The target was the sulfurtransferase TusA from Alphaproteobacteria. Its site was a largely helical surface with adjoining loop residues, approached by a 120-residue nanobody. All structures and binding outcomes here were predicted by computer rather than measured.

Target sequence: MQKQLFDFTGLKCPLPVLKARRALKSMAIGQLAEITADDPAAPIDFQHFCETSGHMLEQQSEQDGLFTFLIRKSNE

Starting nanobody: EVQLVESGGGLVQAGGSLRLSCAASGFTLSKRTMYWYRQAPGKEREWVAAIYGGVLTSYADSVKGRFTISRDNSKNTVYLQMNSLKPEDTAVYYCNVIEFDPDDTYLEYWGQGTQVTVSS

The predicted pose of the binder on its target:
């Protein structure tokens, strides 16, 4: 199943999560979103988002201030 | 009405400590991510720390190991314990919470800020 790619670099809290909420609404259950962000608050924000939304945060990584989150659309 | 009120700022010598408080009214802190930001003169506002739930905390690299965010749900208050303060920590400190709407908009609530000045 193809990943959908979203580049949210340059955006500050809460914009990366707001845009992720909107993007995941248009996705089918089981699809994977790959989100990049460079806001230092992004890791806690996406953990909060996935816990409250029920979407699965399958992986996160960081390199040189760039964060990557793999989020699977897990409910409506 | 939602309000956030910061307190505890002041003048302190480098190496000293301060504890900031953010008292919330009009909503319950325990169900939200709470943030501390700071803004020095002539600079952009920068994120400092966040707390979500009972145990999830995160810090900017510049303050890790020196600052501790915590929460007292009985007082609906978030704290920022600032140790080993440096002149570079001089700023107005703000607390902040974000509320997401069902229609994928959001509301931002900010306190008025409390001044922290660290002298060398």
């Amino acid at each position: 199943m193809q990943k959908q790619l979203f580049d949210f670099t340059g955006l500050k809290c809460p914009l990366p999560v707001l845009k992720a909420r909107r993007a995941l609404k248009s996705m089918a259950i089981g699809q994977l979103a790959e989100i990049t962000a460079d806001d230092p608050a992004a890791p806690i924000d996406f953990q909060h988002f996935c816990e409250t939304s029920g979407h699965m945060l399958e992986q996160q990584s960081e390199q040189d201030g760039l964060f990557t989150f793999l989020i699977r659309k897990s409910n409506e | 009405e939602v309000q956030l009120v910061e307190s505890g700022g002041g003048l302190v010598q480098a190496g000293g400590s301060l504890r900031l408080s953010c008292a919330a009214s009009g909503f319950t802190l325990s169900k939200r991510t709470m943030y501390w930001y700071r803004q020095a003169p002539g600079k952009e506002r920068e994120w400092v720390a966040a707390i979500y739930g009972g145990v999830l905390t995160s810090y900017a690299d510049s303050v890790k190991g020196r600052f501790t965010i915590s929460r007292d749900n009985s007082k609906n208050t978030v704290y920022l314990q600032m140790n080993s303060l440096k002149p570079e920590d001089t700023a107005v400190y703000y607390c902040n919470v974000i509320e997401f709407d069902p229609d994928d908009t959001y509301l931002e609530y900010w306190g008025q800020g409390t001044q922290v000045t660290v002298s060398s």

Residues were numbered sequentially along each chain, not by an antibody convention. The nanobody's CDR3 lay across target Pro14, Val17, Leu18, Arg21, Arg22 and Lys25. CDR1, CDR2 and the framework met target Cys13, Pro40, Ala41, Ile44, Asp45, Gln47, His48 and Glu51. Each variant was compared with the parent sequence, meaning the best design up to that point.

In this binder, D104E reduced predicted binding. Asp104 in CDR3 had formed a salt bridge with target Lys25 and rested against Arg22, to which it also made a backbone hydrogen bond. Glutamate kept only the backbone bond, suggesting that its extra methylene put the charge out of position.

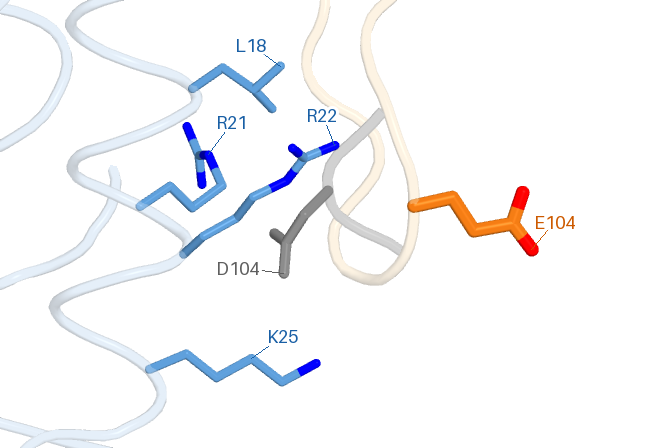
D104E near target Leu18, Arg21, Arg22 and Lys25, with the old side chain gray, the new one orange and target residues blue. Throughout, dashed lines are the polar contacts of just the one model drawn; only those that persist from model to model count as bonds in the text.

For the F100M variant, modelled binding was far weaker than that of the parent sequence. Phe100 in CDR3 had covered target Pro14, Val17, Leu18 and Arg21. With methionine the complex could not be placed reliably, perhaps because a flexible chain was a poor substitute for a broad, rigid ring.

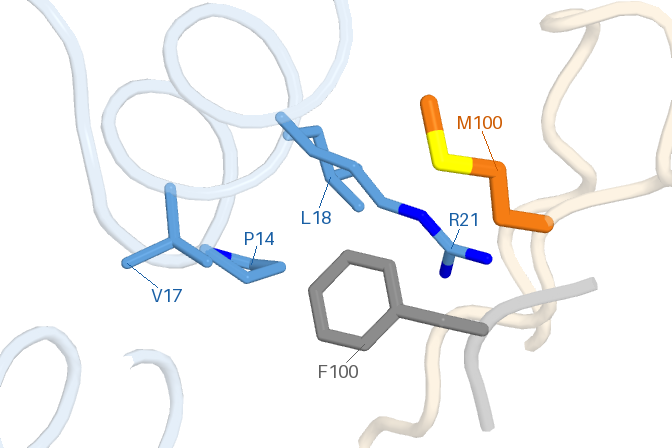
F100M with target Pro14, Val17, Leu18 and Arg21.

L56N registered as a predicted affinity gain. Leu56 in CDR2 had leaned on target Gln47, whereas asparagine only grazed Ile44. The contacts did not explain the gain, although a polar amide may have suited this peripheral position better. This variant became the parent sequence.

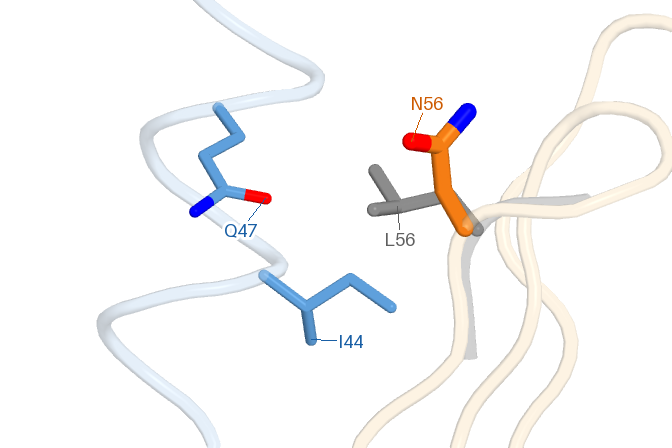
L56N with target Ile44 and Gln47.

The computed effect of Y106L on binding was a large reduction. Tyr106 in CDR3 had lain against target Pro14 and Leu18, and leucine yielded no dependable model of the complex. Hydrophobicity alone apparently could not replace the reach and flat face of the ring.

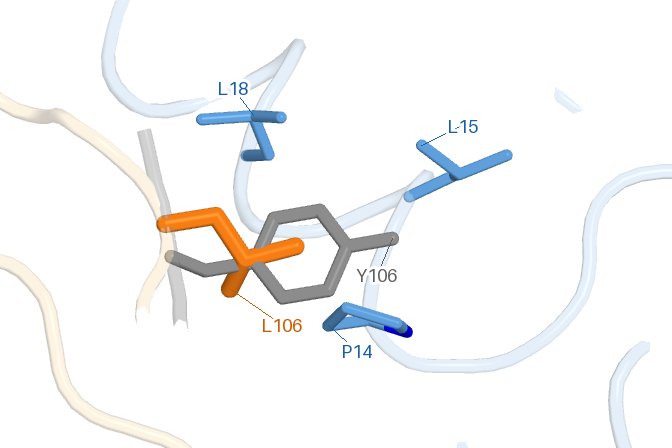
Y106L with target Pro14, Leu15 and Leu18.

The S58Y variant was predicted to hold the target far less tightly than the parent sequence did. Ser58 in CDR2 had sat against target Ile44. Tyrosine left the binding arrangement uncertain, plausibly because there was too little room for a ring.

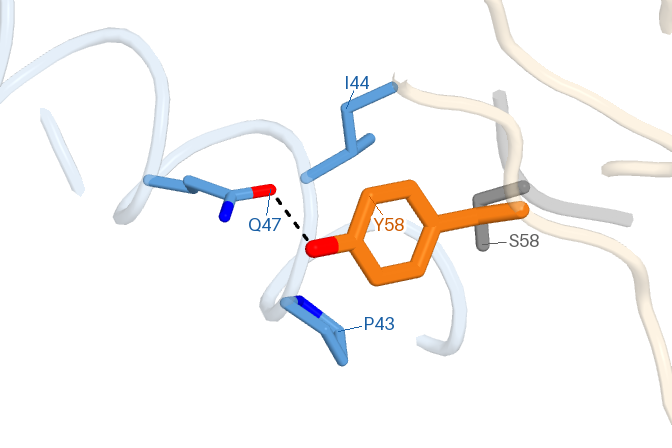
S58Y with target Pro43, Ile44 and Gln47.

With F100Y installed, the nanobody was predicted to be a roughly equivalent binder. Tyrosine covered target Pro14, Val17, Leu18 and Arg21 as phenylalanine had, suggesting that the ring did the work and the hydroxyl added little. Phe100 was retained.

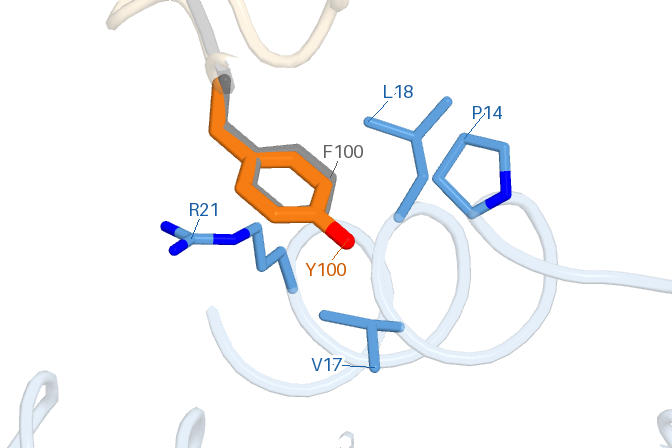
F100Y with target Pro14, Val17, Leu18 and Arg21.

In this nanobody, T33I greatly boosted predicted binding. Thr33 in CDR1 had hydrogen-bonded to target His48. Isoleucine gave up that bond and nestled against both Ile44 and His48, so nonpolar contact here seemed to be worth more than the polar link. The parent sequence now carried L56N+T33I.

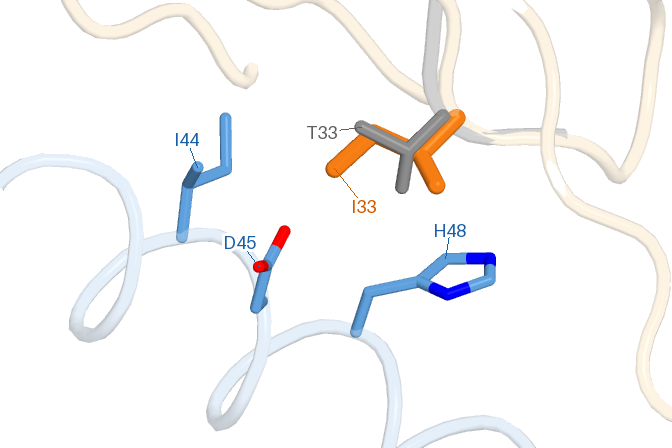
T33I with target Ile44, Asp45 and His48.

The Y106R variant showed far weaker computed binding than the parent sequence. Tyrosine's contacts with target Pro14 and Leu18 gave way to a complex with no trustworthy geometry. A flexible cation was probably ill matched to this nonpolar patch on an otherwise basic helix.

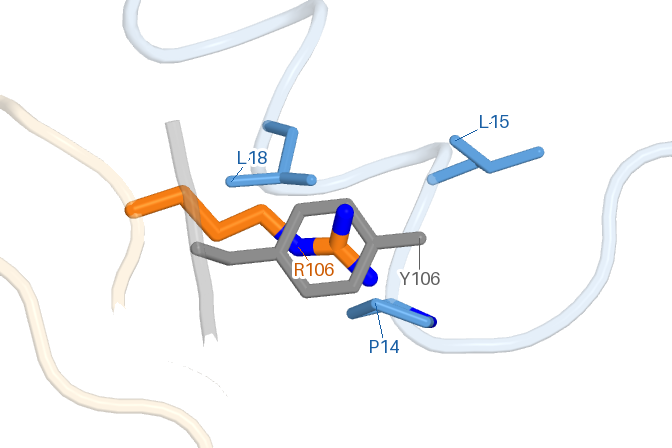
Y106R with target Pro14, Leu15 and Leu18.

Y52T was marked by a large predicted affinity loss. Tyr52 in CDR2 had stretched across target Ile44, Gln47, His48 and Glu51, hydrogen-bonding to Glu51. Threonine reached only Ile44, and was presumably too short to supply either the broad surface or the distant hydroxyl.

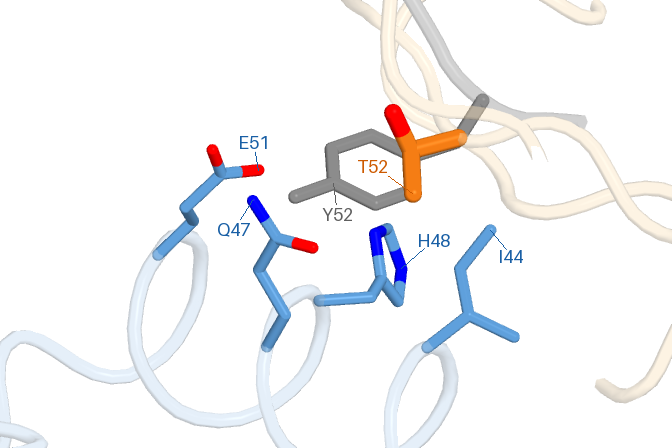
Y52T with target Ile44, Gln47, His48 and Glu51.

Judged against the parent sequence, the effect of I98R was a steep drop in modelled binding. Ile98 in CDR3 had touched target Pro14, whereas arginine met Cys13 instead. Binder Asp104 lost its backbone bond and packing with target Arg22, while binder Thr105 gained a backbone bond to Arg21. The long, charged side chain appeared to have displaced the loop.

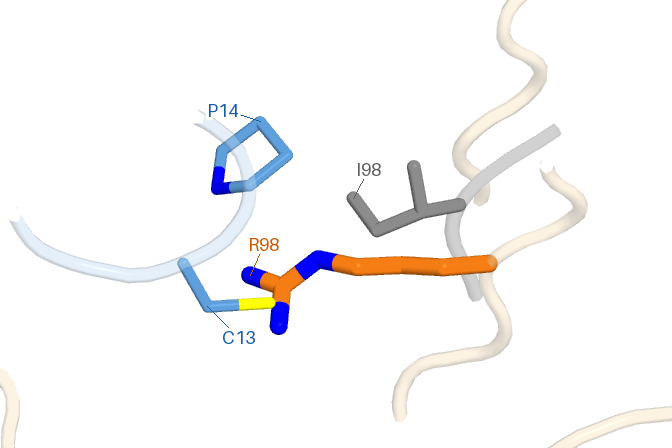
I98R with target Cys13 and Pro14.

The complex with the I33L variant was computed to be about as tight as that of the parent sequence. Leucine preserved the contacts with target Ile44 and His48 and added Asp45. Either branched aliphatic residue seemed to fill this space adequately, and Ile33 stayed.

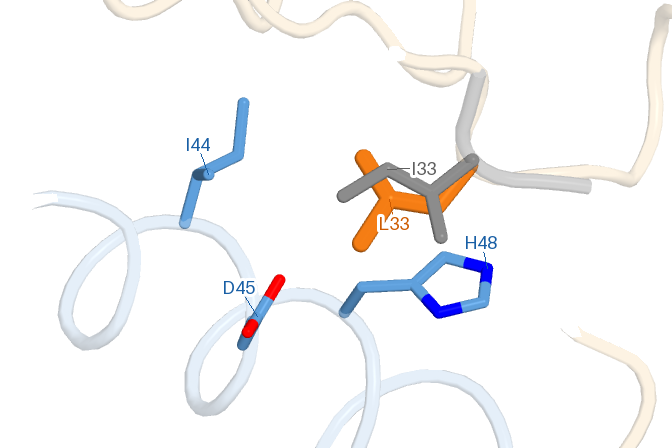
I33L with target Ile44, Asp45 and His48.

With N56G in place, the nanobody was predicted to be an inferior binder. Glycine, like asparagine, only skimmed target Ile44. Binder Tyr52 lost contact with target Gln47, and binder Tyr106 gained one with Leu15. Added flexibility in CDR2 may have loosened Tyr52, though the contacts left the cause open.

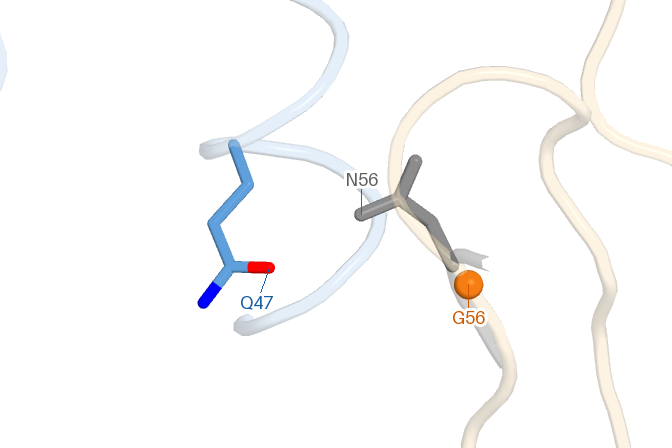
N56G with target Gln47.

In this binder, Y106K sharply reduced predicted binding. Lysine kept tyrosine's contact with target Pro14 but not with Leu18. Binder Asp104 also lost its backbone bond to Arg22 and its packing against Arg22 and Lys25. Together with the leucine and arginine variants, this suggested that the ring both covered the patch and steadied CDR3.

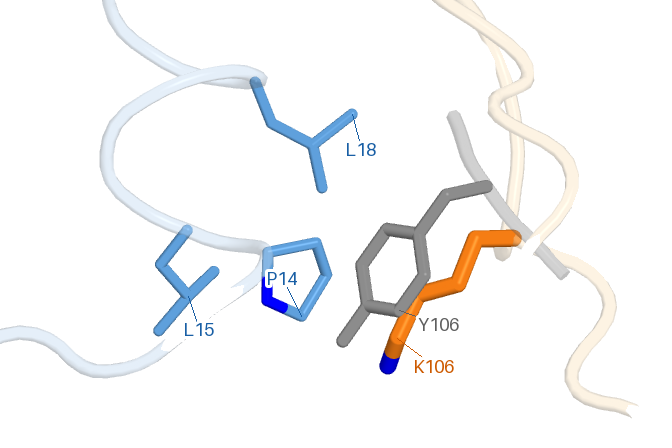
Y106K with target Pro14, Leu15 and Leu18.

For the D101E variant, expected binding was on par with that of the parent sequence. Both acidic residues at this CDR3 position made only marginal contact with target Arg21, which probably left side-chain length unimportant. Asp101 was kept.

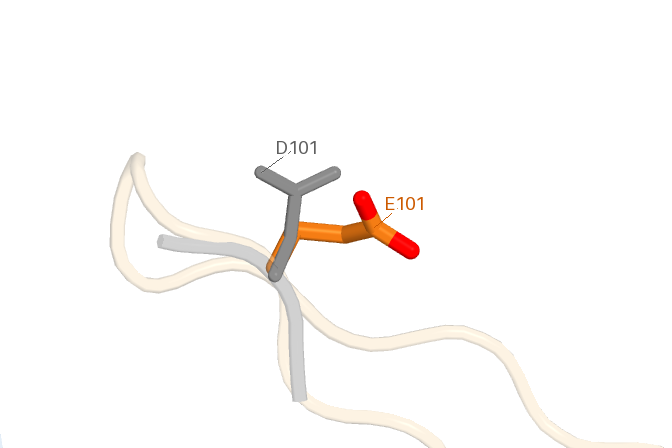
D101E, with no target residue close enough to be drawn.

F100P registered as a predicted affinity loss. In place of phenylalanine's contacts with target Pro14, Val17, Leu18 and Arg21, proline merely brushed Arg21, and binder Asp104 no longer rested against Lys25. Losing the aromatic face was the likely cause, but the contacts did not explain why proline cost less than methionine had.

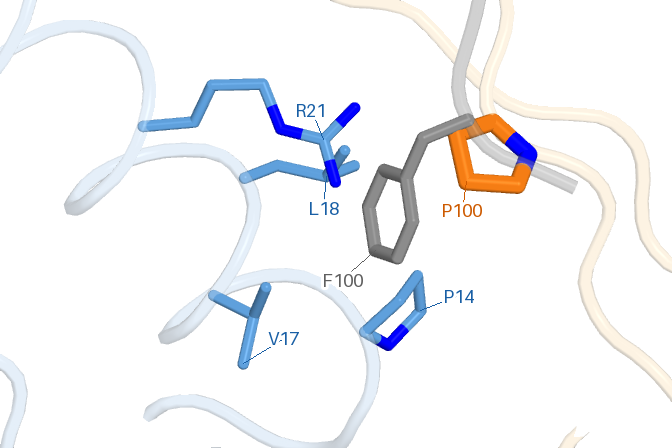
F100P with target Pro14, Val17, Leu18 and Arg21.

The computed effect of R32Y on binding was essentially neutral. Arginine and tyrosine at this CDR1 position each scarcely reached target His48. Binder Ile33 exchanged its contact with target Ile44 for Asp45, and binder Tyr106 gained Leu15, without evident net benefit. Arg32 remained.

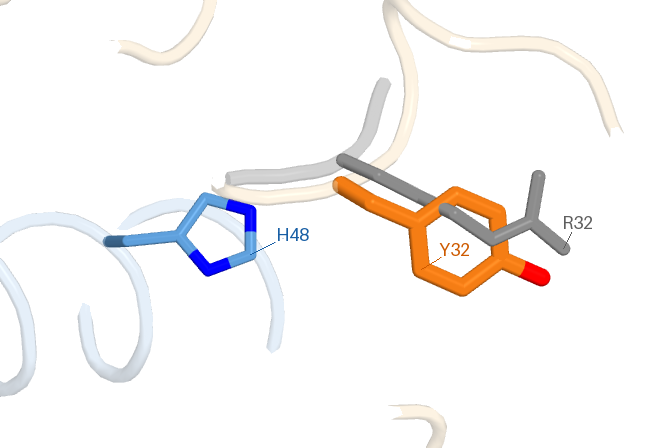
R32Y with target His48.

The best design overall was L56N+T33I. Its predicted binding was far stronger than that of the starting nanobody, with the larger step coming from T33I, and its interface was modelled with confidence.

Final sequence: EVQLVESGGGLVQAGGSLRLSCAASGFTLSKRIMYWYRQAPGKEREWVAAIYGGVNTSYADSVKGRFTISRDNSKNTVYLQMNSLKPEDTAVYYCNVIEFDPDDTYLEYWGQGTQVTVSS

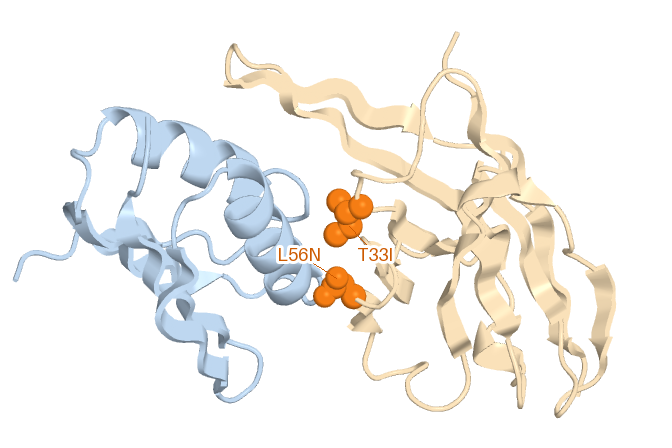
The final complex, with the target pale blue, the binder pale orange and the side chains changed by L56N+T33I shown as orange spheres.

Overall, the predictions favored a binder that covered both nonpolar regions of the site. Over target Pro14, Val17 and Leu18, they favored phenylalanine or tyrosine at binder position 100, tyrosine at 106 and isoleucine at 98, with the short Asp104 paired with target Lys25. Around target Ile44 and His48, they favored isoleucine or leucine at binder position 33, Tyr52 reaching to target Glu51, a small serine at 58 and asparagine at 56. Binder Tyr35 and Trp47 also contributed contacts but were never varied, while positions 32 and 101 tolerated the changes tried. The predictions argued against removing the rings at 52, 100 or 106, placing a positive charge at 98 or 106, adding bulk at 58, lengthening the acid at 104 or using glycine at 56.